Q: The target is a DUF559 domain-containing protein from Cytophagales: MRRQPTLAEEVLWQHLRGNQTGLRFRRQHVIDRYIADFICLPAKLIIEVDRCYHSEPEQTAYDEGRTFDLATLGYTVLRFANEEVLHQTASVLARIRQHLP

The starting design is an 89-residue minibinder: MDELLRRIAAAMRAVIEEELGERAARRFERKVREQGEEDAKRIAARVLYDNRGRLRDEAEYQRIHDRIFDAYDEAFDEVMAERRRRRRR

The predicted pose of the binder on its target:
């Protein structure tokens, strides 16, 4: 599985960049010991776009541990499949906005 | 395809050199060579993070991060504009 920039990541970024949500998002930001695809520091919101996000919303034991660690630091992690971002963009953005003040 | 990723990595390297020095830029370049140009974003984020002890404060860290990723965006936009022009030939 390749880790190159996906069209989905770039499409989502075009909607998040430039304070369009009213809060600043950054891409590829280090938080704790992790690197977030997108992060909004004031809202403590992390967004990840994953090509394999079409099965269960749950994660493996290792991924669950990382998500739990970030949650104890106050961060919410939202994960979207590439297909969601590309074909249901408005729904993705609405979910993101629900987690912003 | 590889042209986009190469140009992005070069643009990010230039900012890393200006902000963090030649040693950091060479480290970025080496890691990109070893791990692939498709990982340049994550590598740049790591290189900046590893050099955070040289920075005055969090504001300086955020400024440099933003400069590096602005370079990414500029290179990406340039290549996409070029590809649109070529399709009209």
């Amino acid at each position: 599985m390749r880790r190159q920039p996906t069209l989905a990541e770039e499409v989502l970024w075009q909607h998040l960049r430039g304070n369009q949500t009213g809060l600043r998002f950054r891409r590829q930001h280090v938080i704790d010991r992790y690197i977030a695809d997108f992060i909004c520091l004031p809202a403590k919101l992390i967004i990840e776009v994953d090509r394999c996000y079409h099965s269960e919303p749950e994660q493996t034991a290792y991924d669950e541990g990382r998500t739990f660690d970030l949650a104890t630091l106050g961060y919410t992690v939202l994960r979207f499949a590439n297909e969601e971002v590309l074909h249901q963009t408005a729904s993705v953005l609405a979910r993101i906005r629900q987690h912003l003040p | 395809m590889d042209e986009l990723l190469r140009r992005i990595a070069a643009a990010m390297r230039a900012v890393i050199e200006e902000e963090l020095g030649e040693r950091a830029a060479r480290r970025f370049e080496r890691k990109v060579r070893e791990q692939g140009e498709e990982d340049a974003k994550r590598i740049a984020a790591r290189v900046l993070y590893d050099n955070r002890g040289r920075l005055r404060d969090e504001a300086e860290y955020q400024r440099i991060h933003d400069r590096i990723f602005d370079a990414y965006d500029e290179a990406f936009d340039e290549v996409m504009a070029e590809r649109r022009r070529r399709r009209r030939r």

How does it sit?

A: Structures and binding outcomes alike are computed here, with nothing measured in an assay. The binder mainly uses helices 3 and 4. Its Lys41, Ala45, Tyr49, His65 and Phe69 lie along the target's strand from Arg26 to Val30, while its aspartates pair with target arginines.

Q: Binder Asp77, on helix 4, forms a salt bridge with target Arg17. Would p.Asp77Glu be a step backward?

A: Yes, predicted binding worsens. No reliable pose emerges. The charge is kept, so the extra length may be the problem.

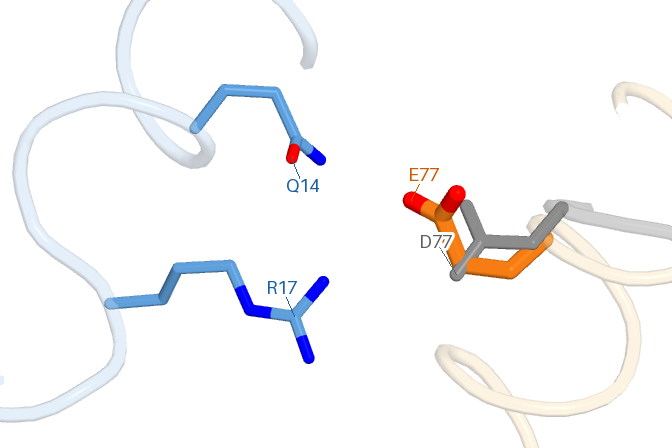
Edit p.Asp77Glu near target Gln14 and Arg17, with the old side chain gray, the new one orange and target residues blue. These views use one predicted model apiece and draw its polar contacts as dashes; the discussion ignores those that don't recur across predictions.

Q: Lys41 rests on target Gln28, near Arg27; His65 touches target Arg26 and hydrogen-bonds to Arg27's backbone. Which way does p.Lys41Arg + p.His65Asn shift affinity?

A: Downward; predicted affinity drops. The binder's placement becomes uncertain, and either edit could be responsible.

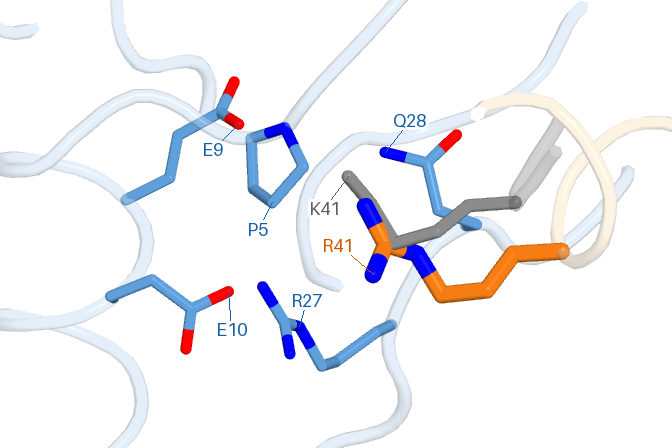
Edit p.Lys41Arg near target Glu9, Glu10, Arg27 and Gln28.

Q: Phe69, on helix 4, lies against target Arg27 and Gln28. Does p.Phe69Lys strengthen, weaken or preserve binding?

A: Weakens, by this estimate. Docking is unconvincing, plausibly because a positive charge replaces a nonpolar surface beside an arginine.

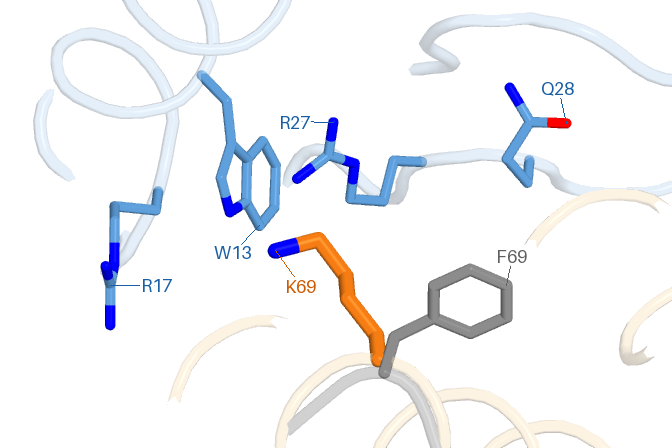
Edit p.Phe69Lys overlaid on the earlier pose, near target Arg27 and Gln28.

Q: Arg46, on helix 3, only grazes target Arg33 and Ile35. Would p.Arg46Trp be a setback?

A: No, a predicted step forward, making this the incumbent, the best design so far. Trp46 settles against target Val30 and Arg33, and binder His65 gains contact with target His29. The broad ring probably covers nonpolar surface while removing a positive charge near Arg33.

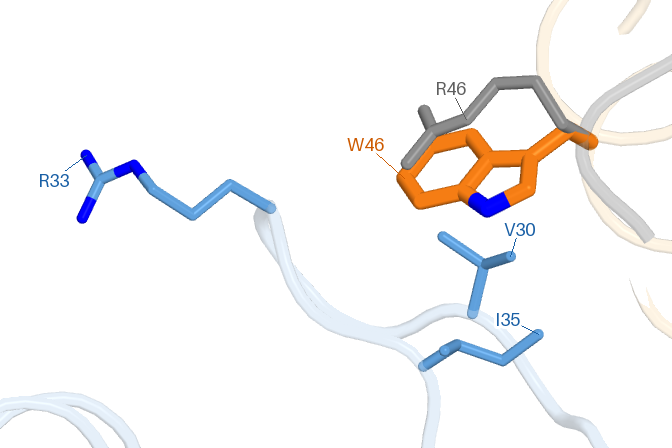
Edit p.Arg46Trp near target Val30, Arg33 and Ile35.

Q: Phe69 now rests on target Gln28, and Phe76 brushes target Glu10 and Gln14. Predict the direction for p.Phe69Trp + p.Phe76Leu.

A: Downward; affinity likely drops against the incumbent. Trp69 touches target Arg27 and Gln28 and hydrogen-bonds to Arg27's backbone, but Leu76 finds no lasting partner. Binder Lys41 leaves those same residues for target Pro5, perhaps crowded out by the larger ring.

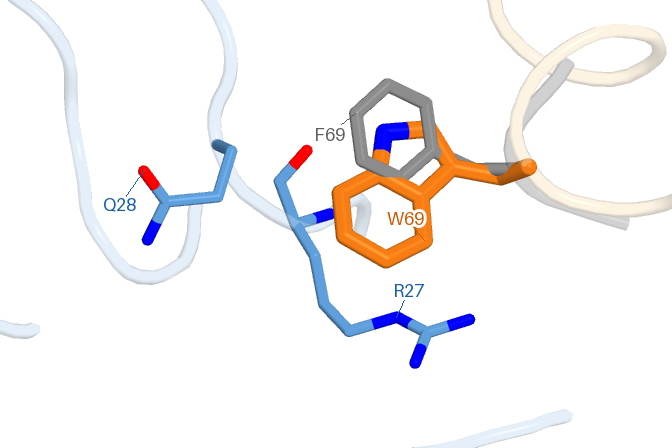
Edit p.Phe69Trp near target Arg27 and Gln28.

Q: Tyr49 touches target Val30 and hydrogen-bonds to Asp32's backbone; His65 bonds to the backbone of target Arg27 and Gln28. What is your estimate for p.Tyr49Leu + p.His65Leu?

A: Binding weakens greatly, by this estimate. No dependable pose remains. Leucine side chains cannot make those hydrogen bonds, though the two losses cannot be separated.

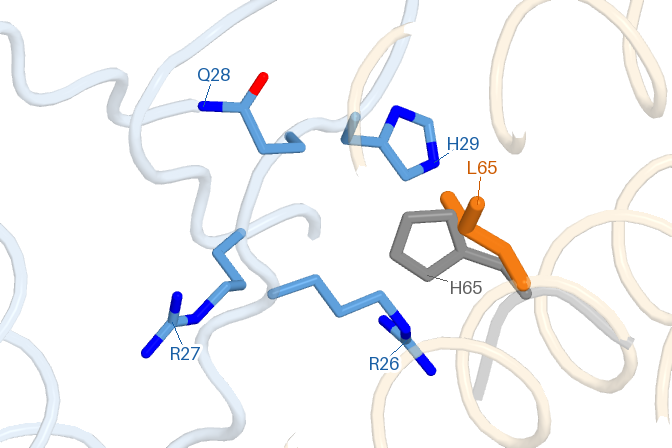
Edit p.His65Leu overlaid on the earlier pose, near target Arg26, Arg27, Gln28 and His29.

Q: Back at Phe69, on target Gln28, and Phe76, skimming target Glu10 and Gln14, would p.Phe69Leu + p.Phe76Arg be a step backward?

A: Yes, predicted binding worsens sharply. The binder has no clear placement. Arg76 may be unwelcome near the target's arginines, or Leu69 may fit poorly.

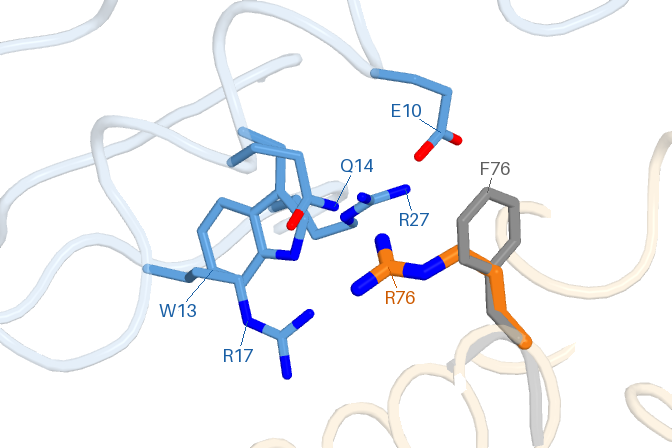
Edit p.Phe76Arg overlaid on the earlier pose, near target Glu10, Gln14, Arg17 and Arg27.

Q: Asp66, on helix 4, pairs with target Arg24 and Arg26. Where does p.Asp66Glu move affinity?

A: Downward, in the prediction. Glu66 keeps only Arg24, and binder His65, Tyr72 and Asp73 lose contacts with target Arg26, Glu10 and Trp13, respectively. The longer acid may nudge the helix out of position.

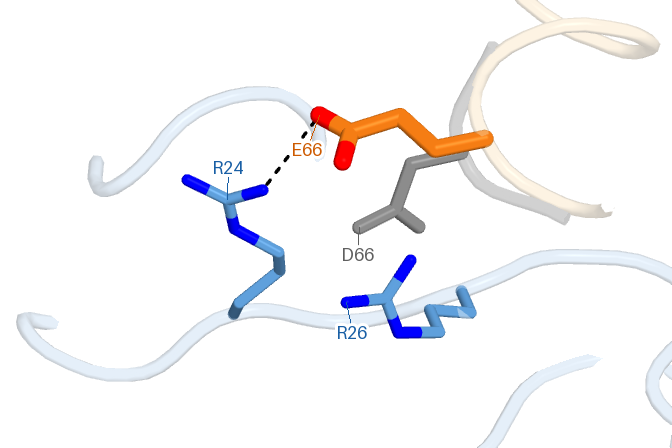
Edit p.Asp66Glu near target Arg24 and Arg26.

Q: Gln35, on helix 2, has no regular target partner, while Phe69 meets target Gln28. Does p.Gln35Val + p.Phe69Met strengthen, weaken or preserve binding?

A: Weakens it greatly, by this estimate. The pose is unreliable. Valine is a poor helix former and might disturb the binder's fold, but neither edit is isolated.

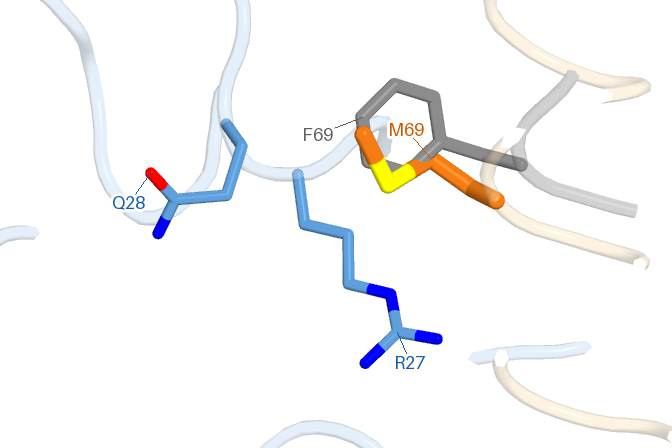
Edit p.Phe69Met near target Arg27 and Gln28.

Q: His65 lies against target Arg26 and His29 and bonds to the backbone between them. Would p.His65Pro set the binder back?

A: Yes, predicted binding is far worse. No credible pose survives. Proline gives up those hydrogen bonds and probably distorts helix 4.

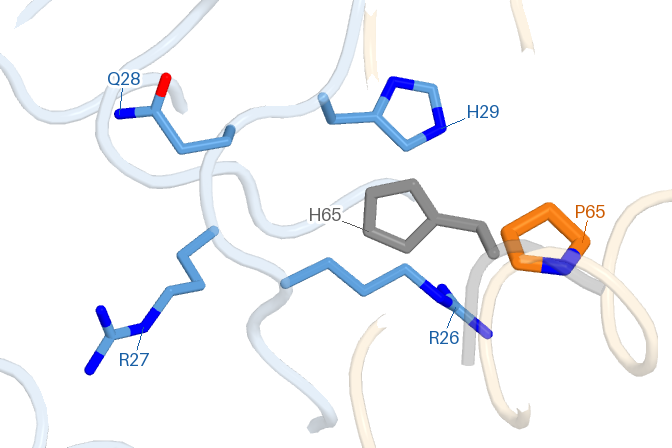
Edit p.His65Pro overlaid on the earlier pose, near target Arg26, Arg27, Gln28 and His29.

Q: Gln62, on helix 4, hydrogen-bonds to target Arg26 and His29; Phe76 hardly reaches target Glu10 and Gln14. Which way does p.Gln62Thr + p.Phe76Asn shift affinity?

A: Neither direction; affinity is likely unchanged, and the incumbent stays. Thr62 touches target Arg26, and Asn76 holds nothing steadily. Binder Tyr61 picks up target His29, perhaps offsetting lost hydrogen bonds.

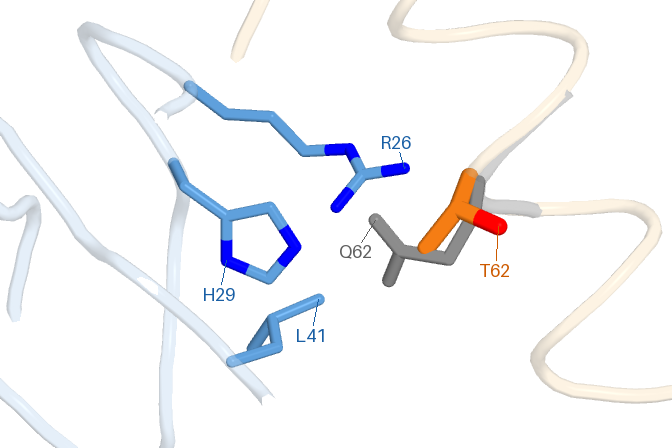
Edit p.Gln62Thr near target Arg26, His29 and Leu41.

Q: Gln62 has those same partners, and Asp73 touches target Trp13 and Arg17, hydrogen-bonding to the tryptophan. How do you rate p.Gln62Asp + p.Asp73Ser?

A: Binding strengthens, by this estimate, and both edits join the incumbent. Asp62 forms salt bridges with target Arg24 and Arg26, while Ser73 hydrogen-bonds to target Glu10 and Arg27. Binder Lys41 now pairs with target Glu9, and binder Asp70 with Arg27. Better charge matching is a plausible reason, though neither edit can take the credit alone.

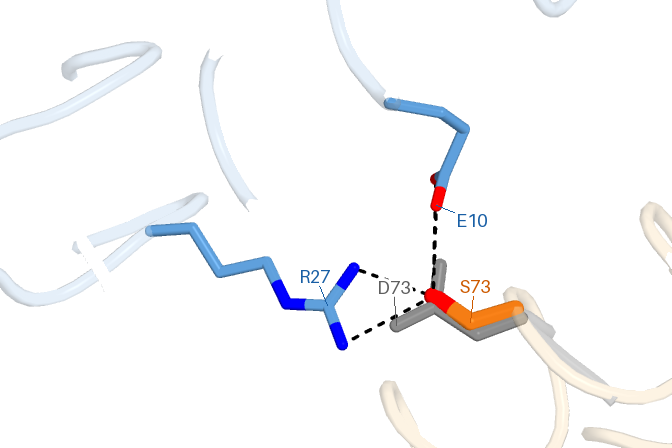
Edit p.Asp73Ser near target Glu10 and Arg27, with the old binder overlaid on the new pose.

Q: Asp66 now just grazes target Arg24, and Ser73 links target Glu10 and Arg27. Would p.Asp66Glu + p.Ser73Phe be a step backward?

A: Yes, a large one in predicted binding. Placement becomes doubtful. Phenylalanine is bulky and cannot replace serine's hydrogen bonds, but Glu66 was already unfavorable alone.

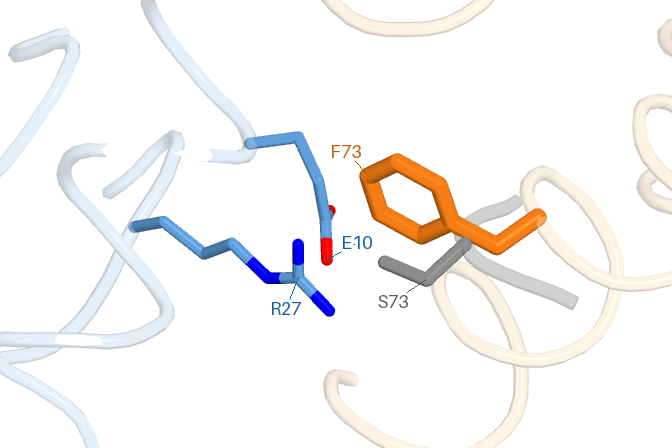
Edit p.Ser73Phe near target Glu10 and Arg27.

Q: Ile8, on helix 1, has no steady hold on the target. Phe69 lies on target Arg27 and Gln28, its backbone bonded to Arg27. Predict the direction for p.Ile8Thr + p.Phe69Met.

A: Upward; affinity likely rises, and both edits carry forward. Thr8 also lacks a partner, and Met69 keeps phenylalanine's contacts. Binder Lys41 gains a salt bridge to target Glu10, though it also nears Arg27. These contacts explain little. Met69 fared badly alongside Val35, so its effect may depend on context, or the partner edits may decide.

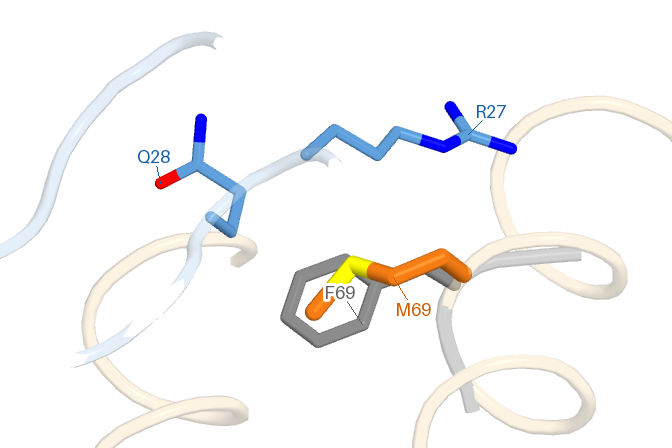
Edit p.Phe69Met near target Arg27 and Gln28.

Q: Asp62 pairs with target Arg26, and Tyr72 leans on target Glu10. Does p.Asp62Ala + p.Tyr72Leu strengthen, weaken or preserve binding?

A: Weakens it severely, by this estimate. Ala62 loses its partner, Leu72 only skims target Glu10 and Arg27, and binder Lys41 loses its bridge to Glu10. Helix 4 probably loosens at both sites.

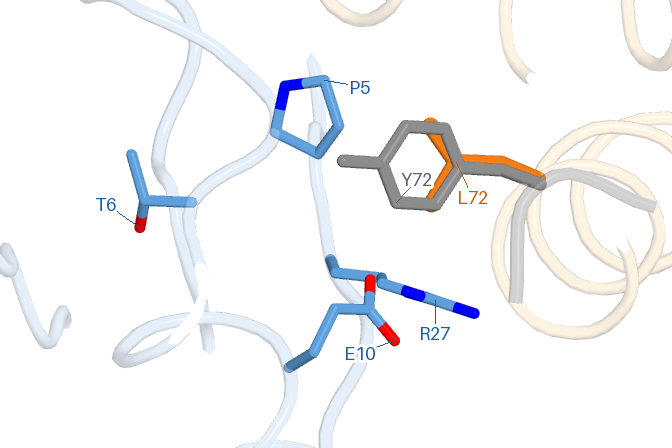
Edit p.Tyr72Leu near target Pro5, Thr6, Glu10 and Arg27.

Q: On helix 3, Arg42 touches target Ile35, close to Arg51's like charge, and Ala45 meets target Gln28. Would p.Arg42Ala + p.Ala45Leu be a setback?

A: Yes, predicted binding worsens greatly. No trustworthy pose appears. Leucine may not fit at 45, and lost contact with Ile35 may outweigh any relief from repulsion.

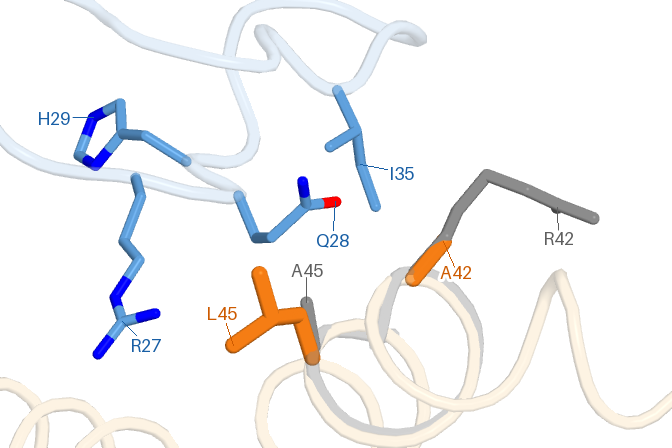
Edits p.Arg42Ala + p.Ala45Leu overlaid on the earlier pose, near target Gln28 and Ile35.

Q: Met1, at the binder's tip, has no stable target contact; Tyr72 rests on target Glu10. Where does p.Met1Pro + p.Tyr72Phe move affinity?

A: Neither way; affinity is likely unchanged, so the incumbent stands. Pro1 stays uninvolved, and Phe72 touches target Thr6 and Glu10. The ring seems to matter more than the hydroxyl.

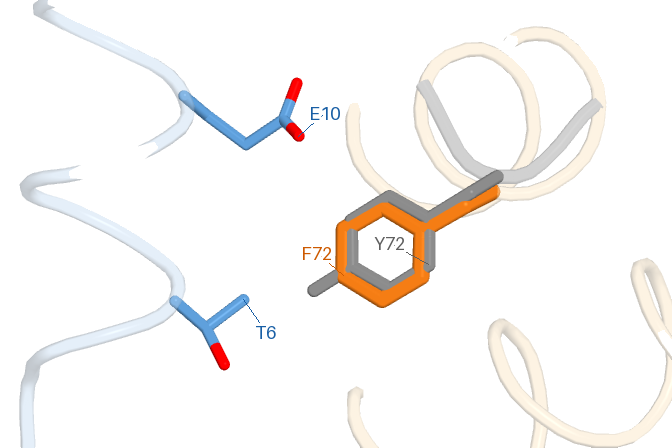
Edit p.Tyr72Phe near target Thr6 and Glu10.

Q: Ser73 bonds to target Glu10 and Arg27, and Phe76 now covers target Thr6, Leu7 and Glu10. What is your estimate for p.Ser73Asp + p.Phe76Ile?

A: Binding weakens greatly, by this estimate. Asp73 pairs with target Arg27 but sits near Glu10's like charge, and binder Asp70 loses Arg27. Ile76 makes no lasting contact. Repulsion and lost packing could both contribute.

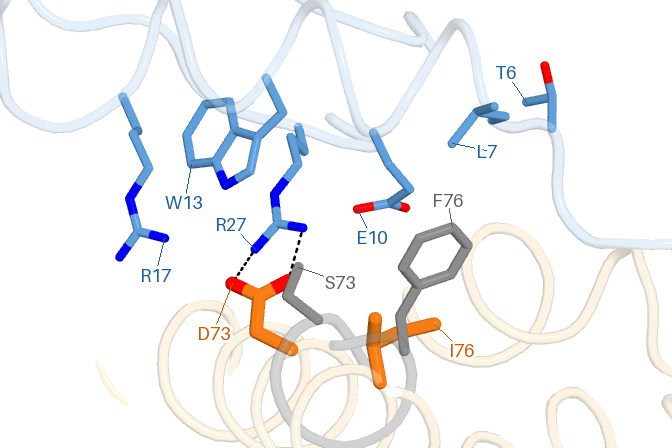
Edits p.Ser73Asp + p.Phe76Ile near target Thr6, Leu7, Glu10 and Arg27.

Q: Which design is best overall?

A: The one carrying p.Ile8Thr + p.Arg46Trp + p.Gln62Asp + p.Phe69Met + p.Asp73Ser, with a confidently modelled interface and far better predicted binding than the start: MDELLRRTAAAMRAVIEEELGERAARRFERKVREQGEEDAKRIAAWVLYDNRGRLRDEAEYDRIHDRIMDAYSEAFDEVMAERRRRRRR

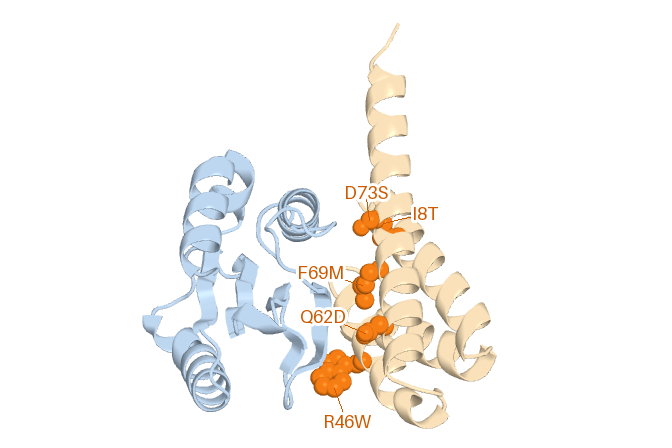
The final complex, target pale blue and binder pale orange, with side chains that differ from the start as orange spheres.

Q: What does this target want from a binder?

A: The predictions favor short acids at binder positions 62, 66 and 70, facing target Arg26, Arg24 and Arg27, and lysine at 41, facing target Glu9 and Glu10. They favor histidine at 65 for the target's strand backbone, and a small, neutral hydrogen-bonding residue at 73, between target Glu10 and Arg27.

For packing, they favor binder Trp46 and Tyr49 over target Val30, small Ala45 and nonpolar methionine or phenylalanine at 69 against target Gln28, and aromatic rings at 72 and 76 near target Glu10. Phe76 seems to matter more once Asp62 and Ser73 are present. Many of these preferences rest on paired edits and remain tentative.

The clearest things to avoid, on these predictions, are longer acids at 66 and 77, lysine at 69 and proline at 65.